Researcher: The target is an HTH luxR-type domain-containing protein from the PVC group: MKQRVLLQVGESSDGEVPPDLTLLSNRELEVFQLIGRGRQTREIADSLNLSVKTIETYRGNIKAKLKLDTSTDLICRAVRWAVEQGLQ

The starting design is a 94-residue minibinder: SVEAVLDELEELERAPLERVRRLVREEEQEGGSGDVEEELDSIVTQLIRRRYEALERANADLSEEQRRQVRRAIMDLPYRVVAEFRRLRAEAAQ

How does it sit?

Modeller: Its second and third helices lie against the target, covering target Gly38, Thr72, Ile75, Cys76, Val79 and Val83, with salt bridges to target Glu43, Arg59 and Asp73. All structures and binding changes here are computed predictions, not laboratory measurements. Residues belong to the binder unless marked as the target's.

Researcher: Val44, in helix 2, grazes target Ile75. Is p.Val44Leu worth pursuing for binding?

Modeller: Not for binding, which is predicted to stay similar. Leucine rests against target Thr72 and Ile75 without evident benefit. The starting design remains the parent sequence, which only an improved mutant replaces.

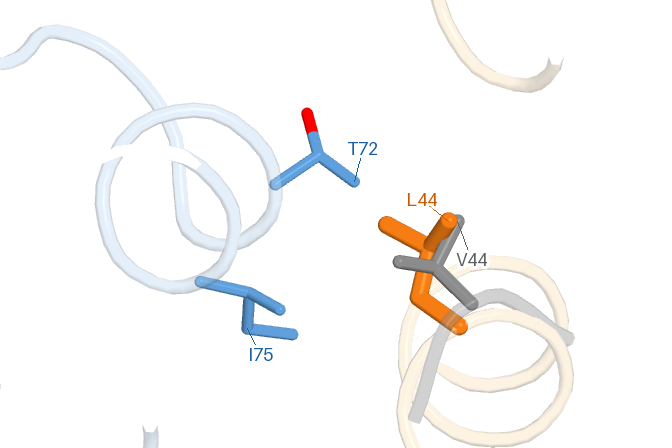
Close-up of p.Val44Leu with target Thr72 and Ile75, the old side chain gray, the new orange and the target's residues blue. Each close-up shows one of several predicted models, with close polar atoms joined by dashes; the text follows the consensus of the predictions, so the two can differ.

Researcher: Ser42 has no lasting target contact, while Arg86 in helix 3 pairs with target Asp73. Could p.Ser42Lys with p.Arg86Tyr weaken the interaction?

Modeller: Yes, weaker binding is predicted, with no reliable placement on the target. Neutral tyrosine cannot keep the salt bridge, a plausible cause, though neither mutation is isolated.

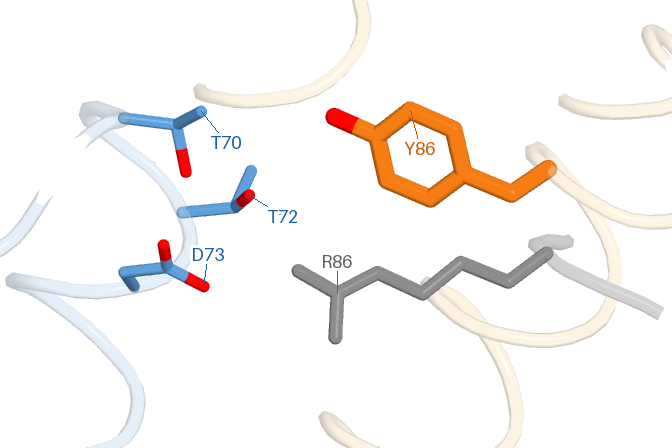
p.Arg86Tyr beside target Thr70, Thr72 and Asp73.

Researcher: Tyr52 leans on target Arg37, and Ile74 makes no consistent contact. Would p.Tyr52Leu with p.Ile74Leu make binding worse or better?

Modeller: Neither, as modelled. Leu52 still meets target Arg37, although Ile48 no longer does, so the aromatic ring seems dispensable here.

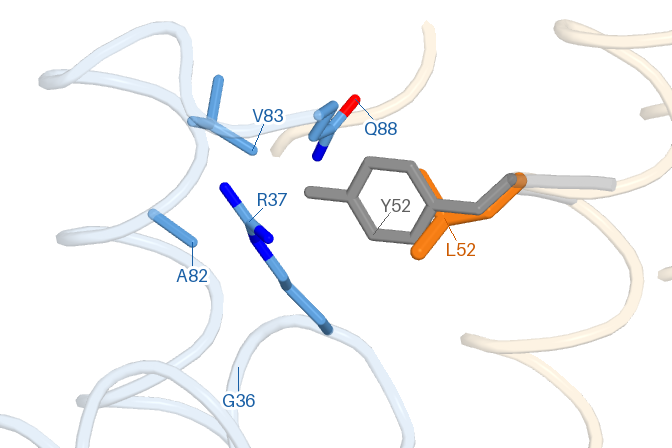
p.Tyr52Leu among target Gly36, Arg37, Ala82, Val83 and Gln88.

Researcher: Leu40, in helix 2, rests on target Thr72. Can you tell me whether p.Leu40Gly damages the interface?

Modeller: Yes, predicted binding suffers, and the bound arrangement becomes uncertain. Glycine removes the packing side chain and tends to loosen helices; either could matter.

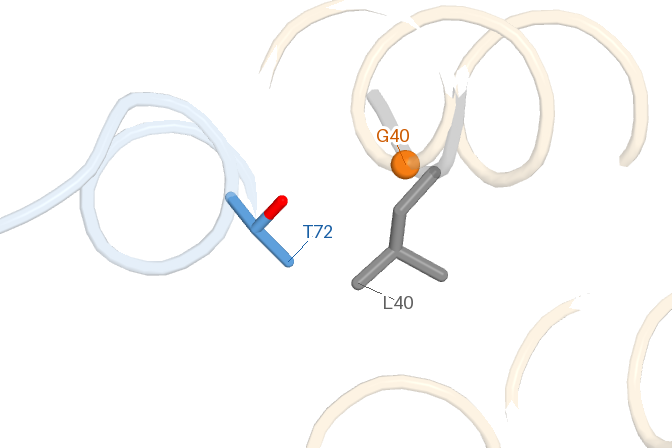
p.Leu40Gly opposite target Thr72.

Researcher: I'm worried p.Tyr52Phe with p.Arg86Ile might wreck binding, given the old residues' respective contacts with target Arg37 and Asp73. Should I be?

Modeller: Yes, binding is predicted to worsen greatly, leaving no dependable pose. Both mutants that replace Arg86 lose ground, which points to its salt bridge, but each carries another mutation.

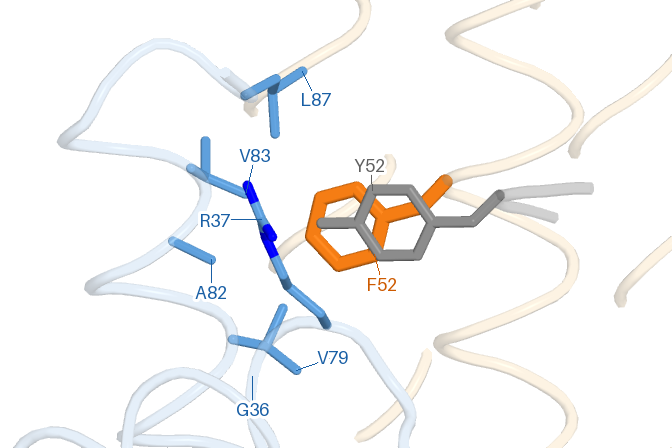
p.Tyr52Phe near target Arg37, Val79, Val83 and Leu87.

Researcher: Gln46 lacks a steady partner, Arg49 pairs with target Glu43, and Arg71 touches target Leu87. Is combining p.Gln46Met, p.Arg49Thr and p.Arg71Asn worthwhile?

Modeller: No, it is predicted to bind worse, and its placement is unclear. Shorter, neutral replacements for the arginines may forfeit both charge pairing and reach.

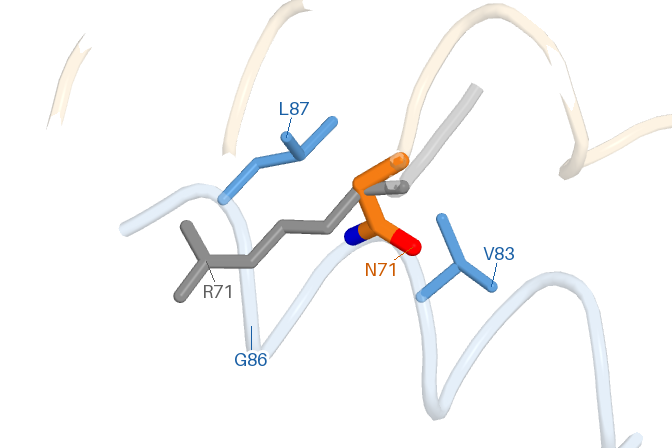
p.Arg71Asn with target Val83, Gly86 and Leu87.

Researcher: Along helix 2, Asp41 pairs with target Arg59 and touches target Ile75, Ile48 covers target Arg37, Gly38 and Val79, and Asn59 has no regular contact. Could p.Asp41Glu, p.Ile48Val and p.Asn59Trp together weaken the interaction?

Modeller: Unlikely; they are predicted to strengthen it, and this becomes the parent sequence. Glu41 keeps aspartate's contacts and adds target Ser71, Val48 keeps isoleucine's, and Trp59 reaches target Leu87. Val44 also settles against target Ile75. Broader packing may explain the gain, but no single mutation can claim it.

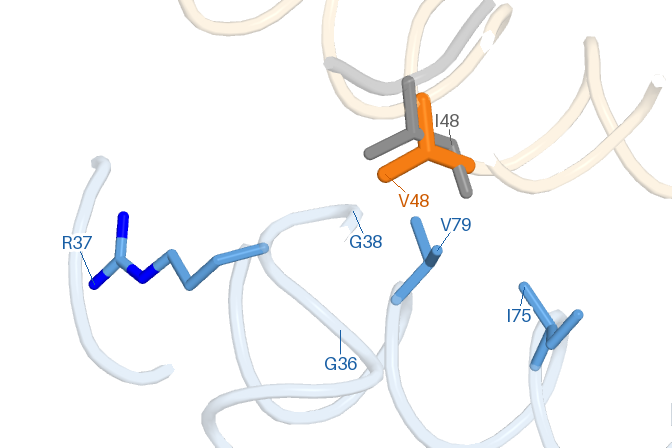
p.Ile48Val against target Gly36, Arg37, Gly38, Ile75 and Val79.

Researcher: Tyr79, in helix 3, lies against target Cys76. Hypothetically, would p.Tyr79Glu make binding worse or better?

Modeller: Much better, by prediction, so it joins the parent sequence. Glu79 still touches target Cys76 and forms a salt bridge with target Arg80, while Tyr52 loses contact with target Leu87. Giving that positive arginine a negative partner probably drives the gain.

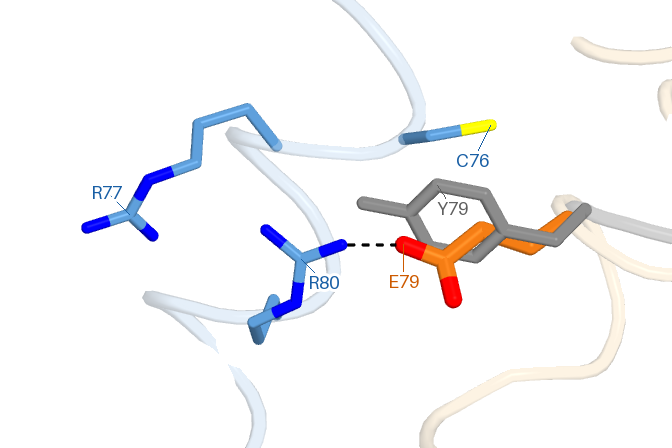
p.Tyr79Glu facing target Cys76, Arg77 and Arg80.

Researcher: Val48 sits on target Arg37, Gly38 and Val79. Does p.Val48Phe damage the interface?

Modeller: Yes, modelled binding suffers badly. Phenylalanine contacts target Ile75, Cys76 and Val79, abandoning target Arg37 and Gly38. The ring seems too bulky for a position that accepts valine or isoleucine.

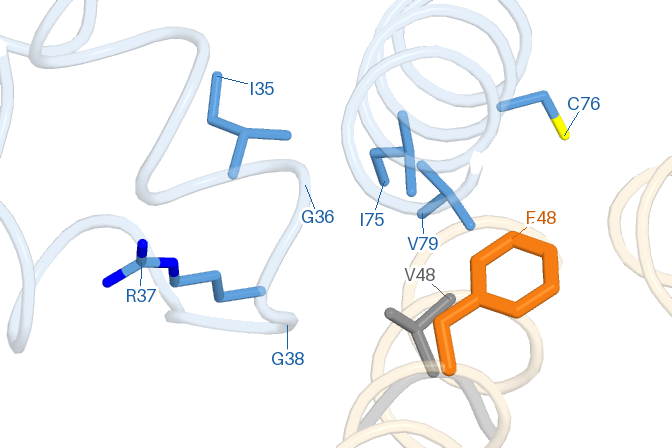
p.Val48Phe amid target Arg37, Gly38, Ile75, Cys76 and Val79.

Researcher: Glu41 pairs with target Arg59 and touches target Ser71; Val82 only brushes target Thr72 and Cys76. Should I worry about p.Glu41Arg with p.Val82Leu?

Modeller: Yes, binding is predicted to worsen. Arg41 gains a hydrogen bond to target Thr41 and a salt bridge to target Glu56, and Leu82 meets target Thr72. However, Arg41 lies close to target Arg59, and that repulsion may outweigh the additions.

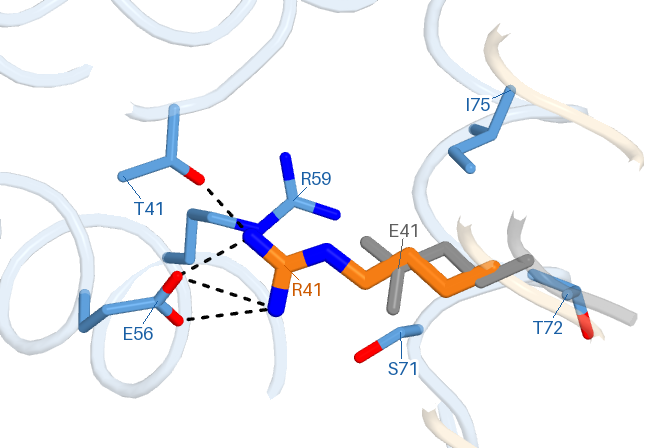
p.Glu41Arg near target Thr41, Glu56, Arg59 and Ser71.

Researcher: Glu37 skims target Thr70 and Thr72, Arg51 skims target Gly36, Val79 and Val83, and Arg71 rests on target Val83. Is the p.Glu37Gln, p.Arg51Lys and p.Arg71Glu mutant worth pursuing?

Modeller: No, predicted binding is far worse. Without a trustworthy pose, the contacts cannot say which mutation is responsible.

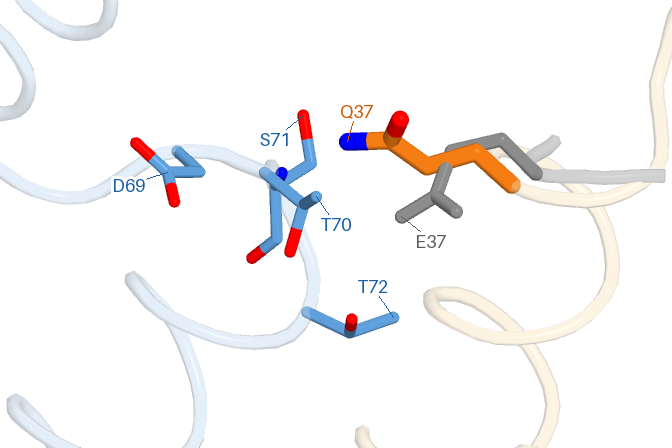
p.Glu37Gln, overlaid on the parent sequence's pose, with target Asp69, Thr70, Ser71 and Thr72.

Researcher: In helix 3, Ile74 now touches target Val83, and Met75 touches target Arg80 and Val83. Could p.Ile74Leu with p.Met75Val weaken the interaction?

Modeller: Unlikely; a large strengthening is predicted, and both enter the parent sequence. Val75 keeps methionine's partners, Leu74 has no persistent contact, and Val48 gains target Ile75. The helices may seat better, but these contacts hardly explain so large a gain, and neither mutation appears alone.

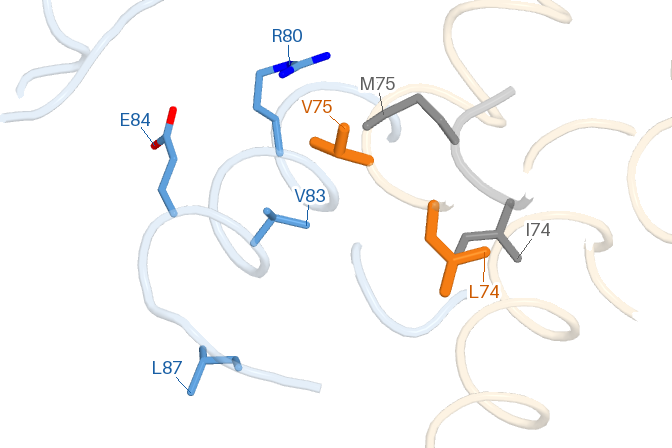
p.Met75Val and p.Ile74Leu beside target Arg80, Val83, Glu84 and Leu87.

Researcher: Leu40 contacts target Thr72, and Pro78 in helix 3 nestles against target Cys76 and Val79. Can you tell me whether p.Leu40Glu with p.Pro78Arg damages the interface?

Modeller: Yes, computed binding falls sharply, and no convincing complex emerges. Both put charges where nonpolar side chains packed, which is probably costly because charged groups resist leaving water.

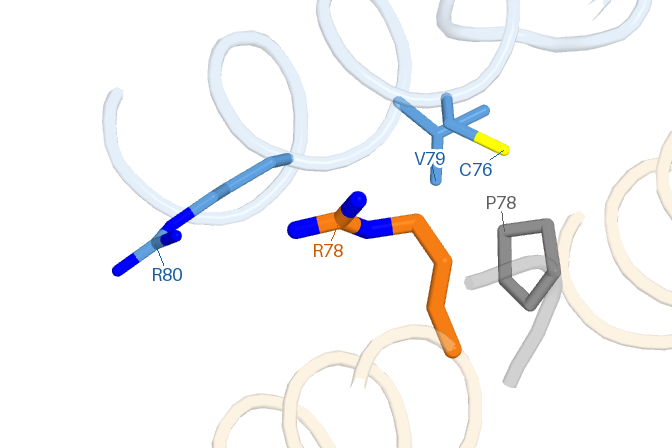
p.Pro78Arg opposite target Cys76, Val79 and Arg80.

Researcher: Arg51, in helix 2, now lies on target Val79. Should I worry that p.Arg51Ile might wreck binding?

Modeller: Binding is predicted to worsen. Ile51 has no stable contact, and Val48 loses target Gly36, Arg37 and Ile75, although Arg71 and Leu74 gain packing. Arginine's long carbon stem may reach where isoleucine cannot.

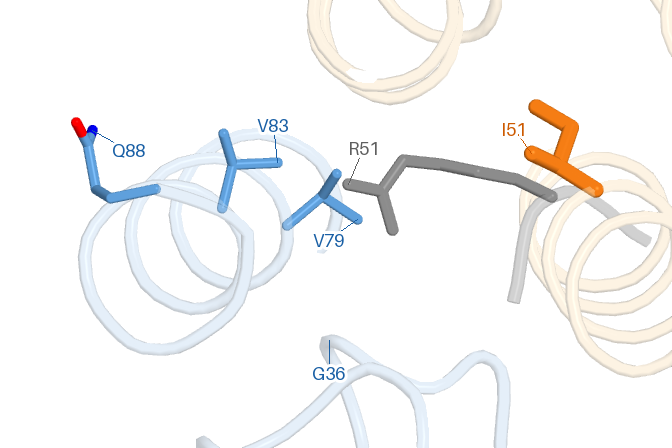
p.Arg51Ile with target Gly36, Val79, Val83 and Gln88.

Researcher: Val44 meets target Thr72 and Ile75. Arg49 touches target Gly38, hydrogen-bonds to its backbone and pairs with target Glu43, despite the positive target Arg39 nearby. Is p.Val44Ile with p.Arg49Gln worth pursuing?

Modeller: No, it is expected to bind worse. Ile44 keeps valine's partners, whereas Gln49 merely rests on target Gly38, and Thr45 and Val48 shed contacts. The missing hydrogen bond and salt bridge are the likelier cause, though not an isolated one.

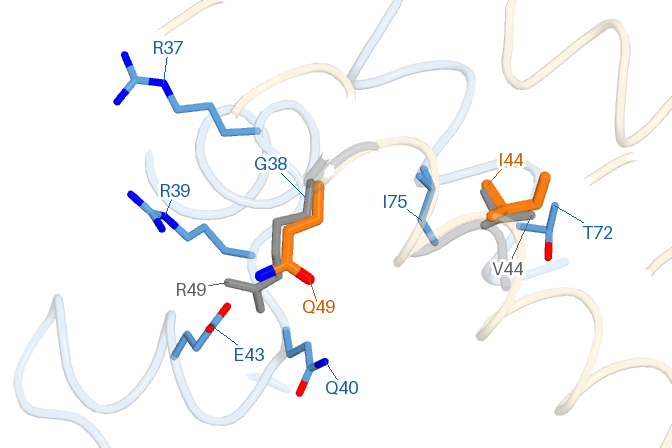
p.Arg49Gln and p.Val44Ile with target Gly38, Arg39, Glu43, Thr72 and Ile75.

Researcher: Leu47 has no regular target partner, while Arg49 holds target Gly38 and Glu43. Could p.Leu47His with p.Arg49Gly weaken the interaction?

Modeller: Yes, severely, according to the prediction. His47 stays off the target, Gly49 only grazes target Arg37 and Gly38, and Val44 loses its packing. Lost polar contacts and a less stable helix 2 could both contribute, despite gains elsewhere.

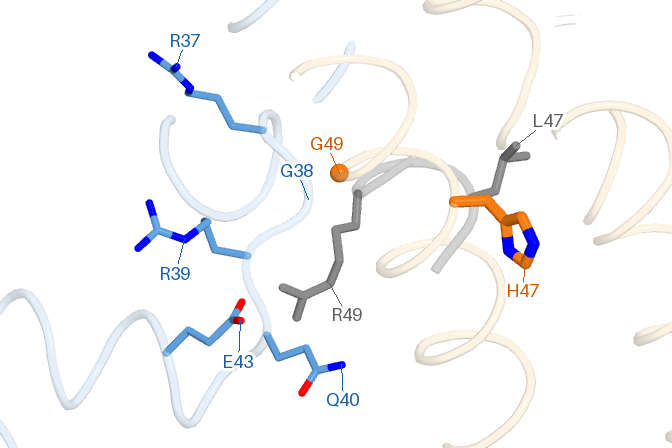
p.Arg49Gly and p.Leu47His with target Arg37, Gly38, Arg39, Gln40 and Glu43.

Researcher: Pro78 sits against target Cys76 and Val79. Would p.Pro78Ala alone make binding worse or better?

Modeller: Far worse, as modelled. Alanine scarcely reaches target Cys76 and misses target Val79, while Val44 and Val48 lose some packing. Although alanine generally suits helices better, proline's ring seems to supply the shape this surface accepts.

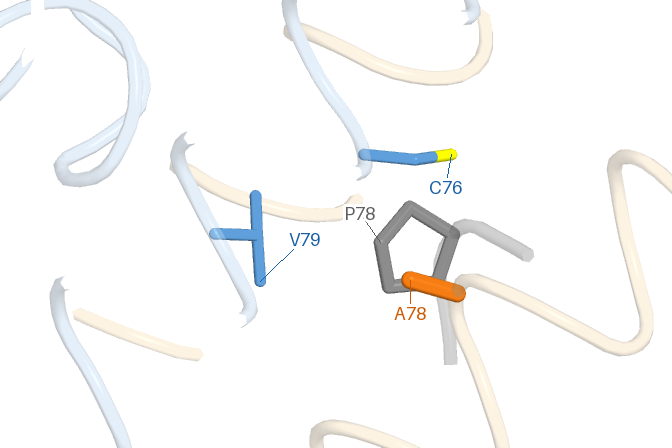
p.Pro78Ala facing target Cys76 and Val79.

Researcher: Glu26, in helix 1, lies away from the target. Does p.Glu26Arg damage the interface?

Modeller: No, predicted binding holds. Arg26 also lacks contacts, so the charge reversal is probably too remote to matter.

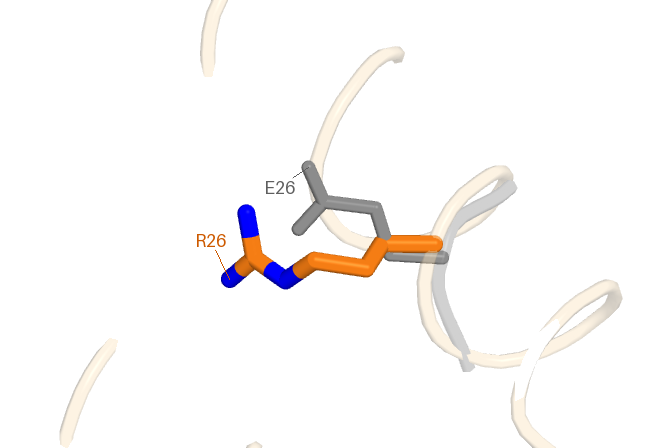
p.Glu26Arg, with no target residue near enough to draw.

Researcher: Val2 and Glu10 in helix 1 and Glu38 in helix 2 have no sustained target contacts. Should I worry about p.Val2Leu, p.Glu10Arg and p.Glu38Arg together?

Modeller: No, they seem to leave modelled binding alone. None engages the target, and Arg71 trades target Val83 for packing and a backbone hydrogen bond at target Gln88, which Arg51 also bonds to. The parent sequence stands.

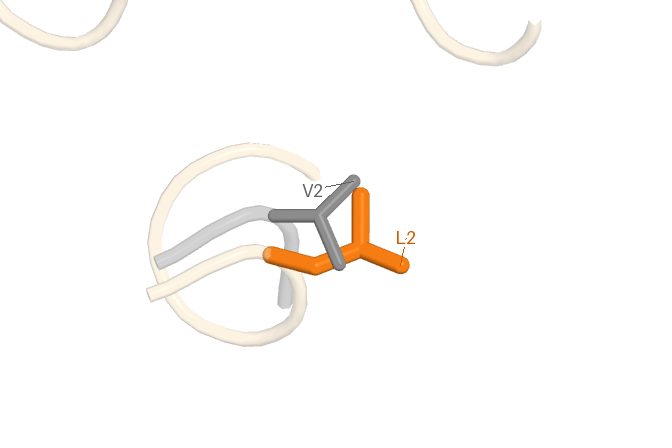
p.Val2Leu, with no target residue close enough to show.

Researcher: Which design is best overall?

Modeller: The one carrying p.Asp41Glu, p.Ile48Val, p.Asn59Trp, p.Ile74Leu, p.Met75Val and p.Tyr79Glu, with a confidently modelled interface and far better predicted binding than the start: SVEAVLDELEELERAPLERVRRLVREEEQEGGSGDVEEELESIVTQLVRRRYEALERAWADLSEEQRRQVRRALVDLPERVVAEFRRLRAEAAQ

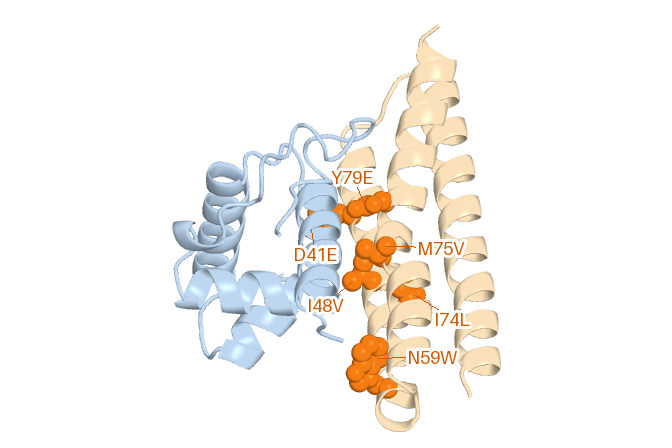
The final complex, target pale blue and binder pale orange, with side chains that differ from the start as orange spheres.

Researcher: What does this target want from a binder?

Modeller: The predictions favor compact nonpolar packing bordered by complementary charges. Single mutations give the clearest support: Leu40 on target Thr72, a modest branched residue at 48 by target Gly38, long Arg51 on target Val79, Pro78 on target Cys76 and Val79, and acidic Glu79 opposite target Arg80.

Combined mutations suggest, less certainly, an acid at 41 for target Arg59, arginines at 49 and 86 for target Glu43 and Asp73, Trp59 near the target's C-terminus, and Leu74 together with Val75. Valine or leucine serves at 44, and the helix 1 changes make little difference.

The predictions disfavor a bulky ring at 48, alanine at 78 and glycine in helix 2's contact face, and probably also charges at 40 or 78 and a positive residue facing target Arg59.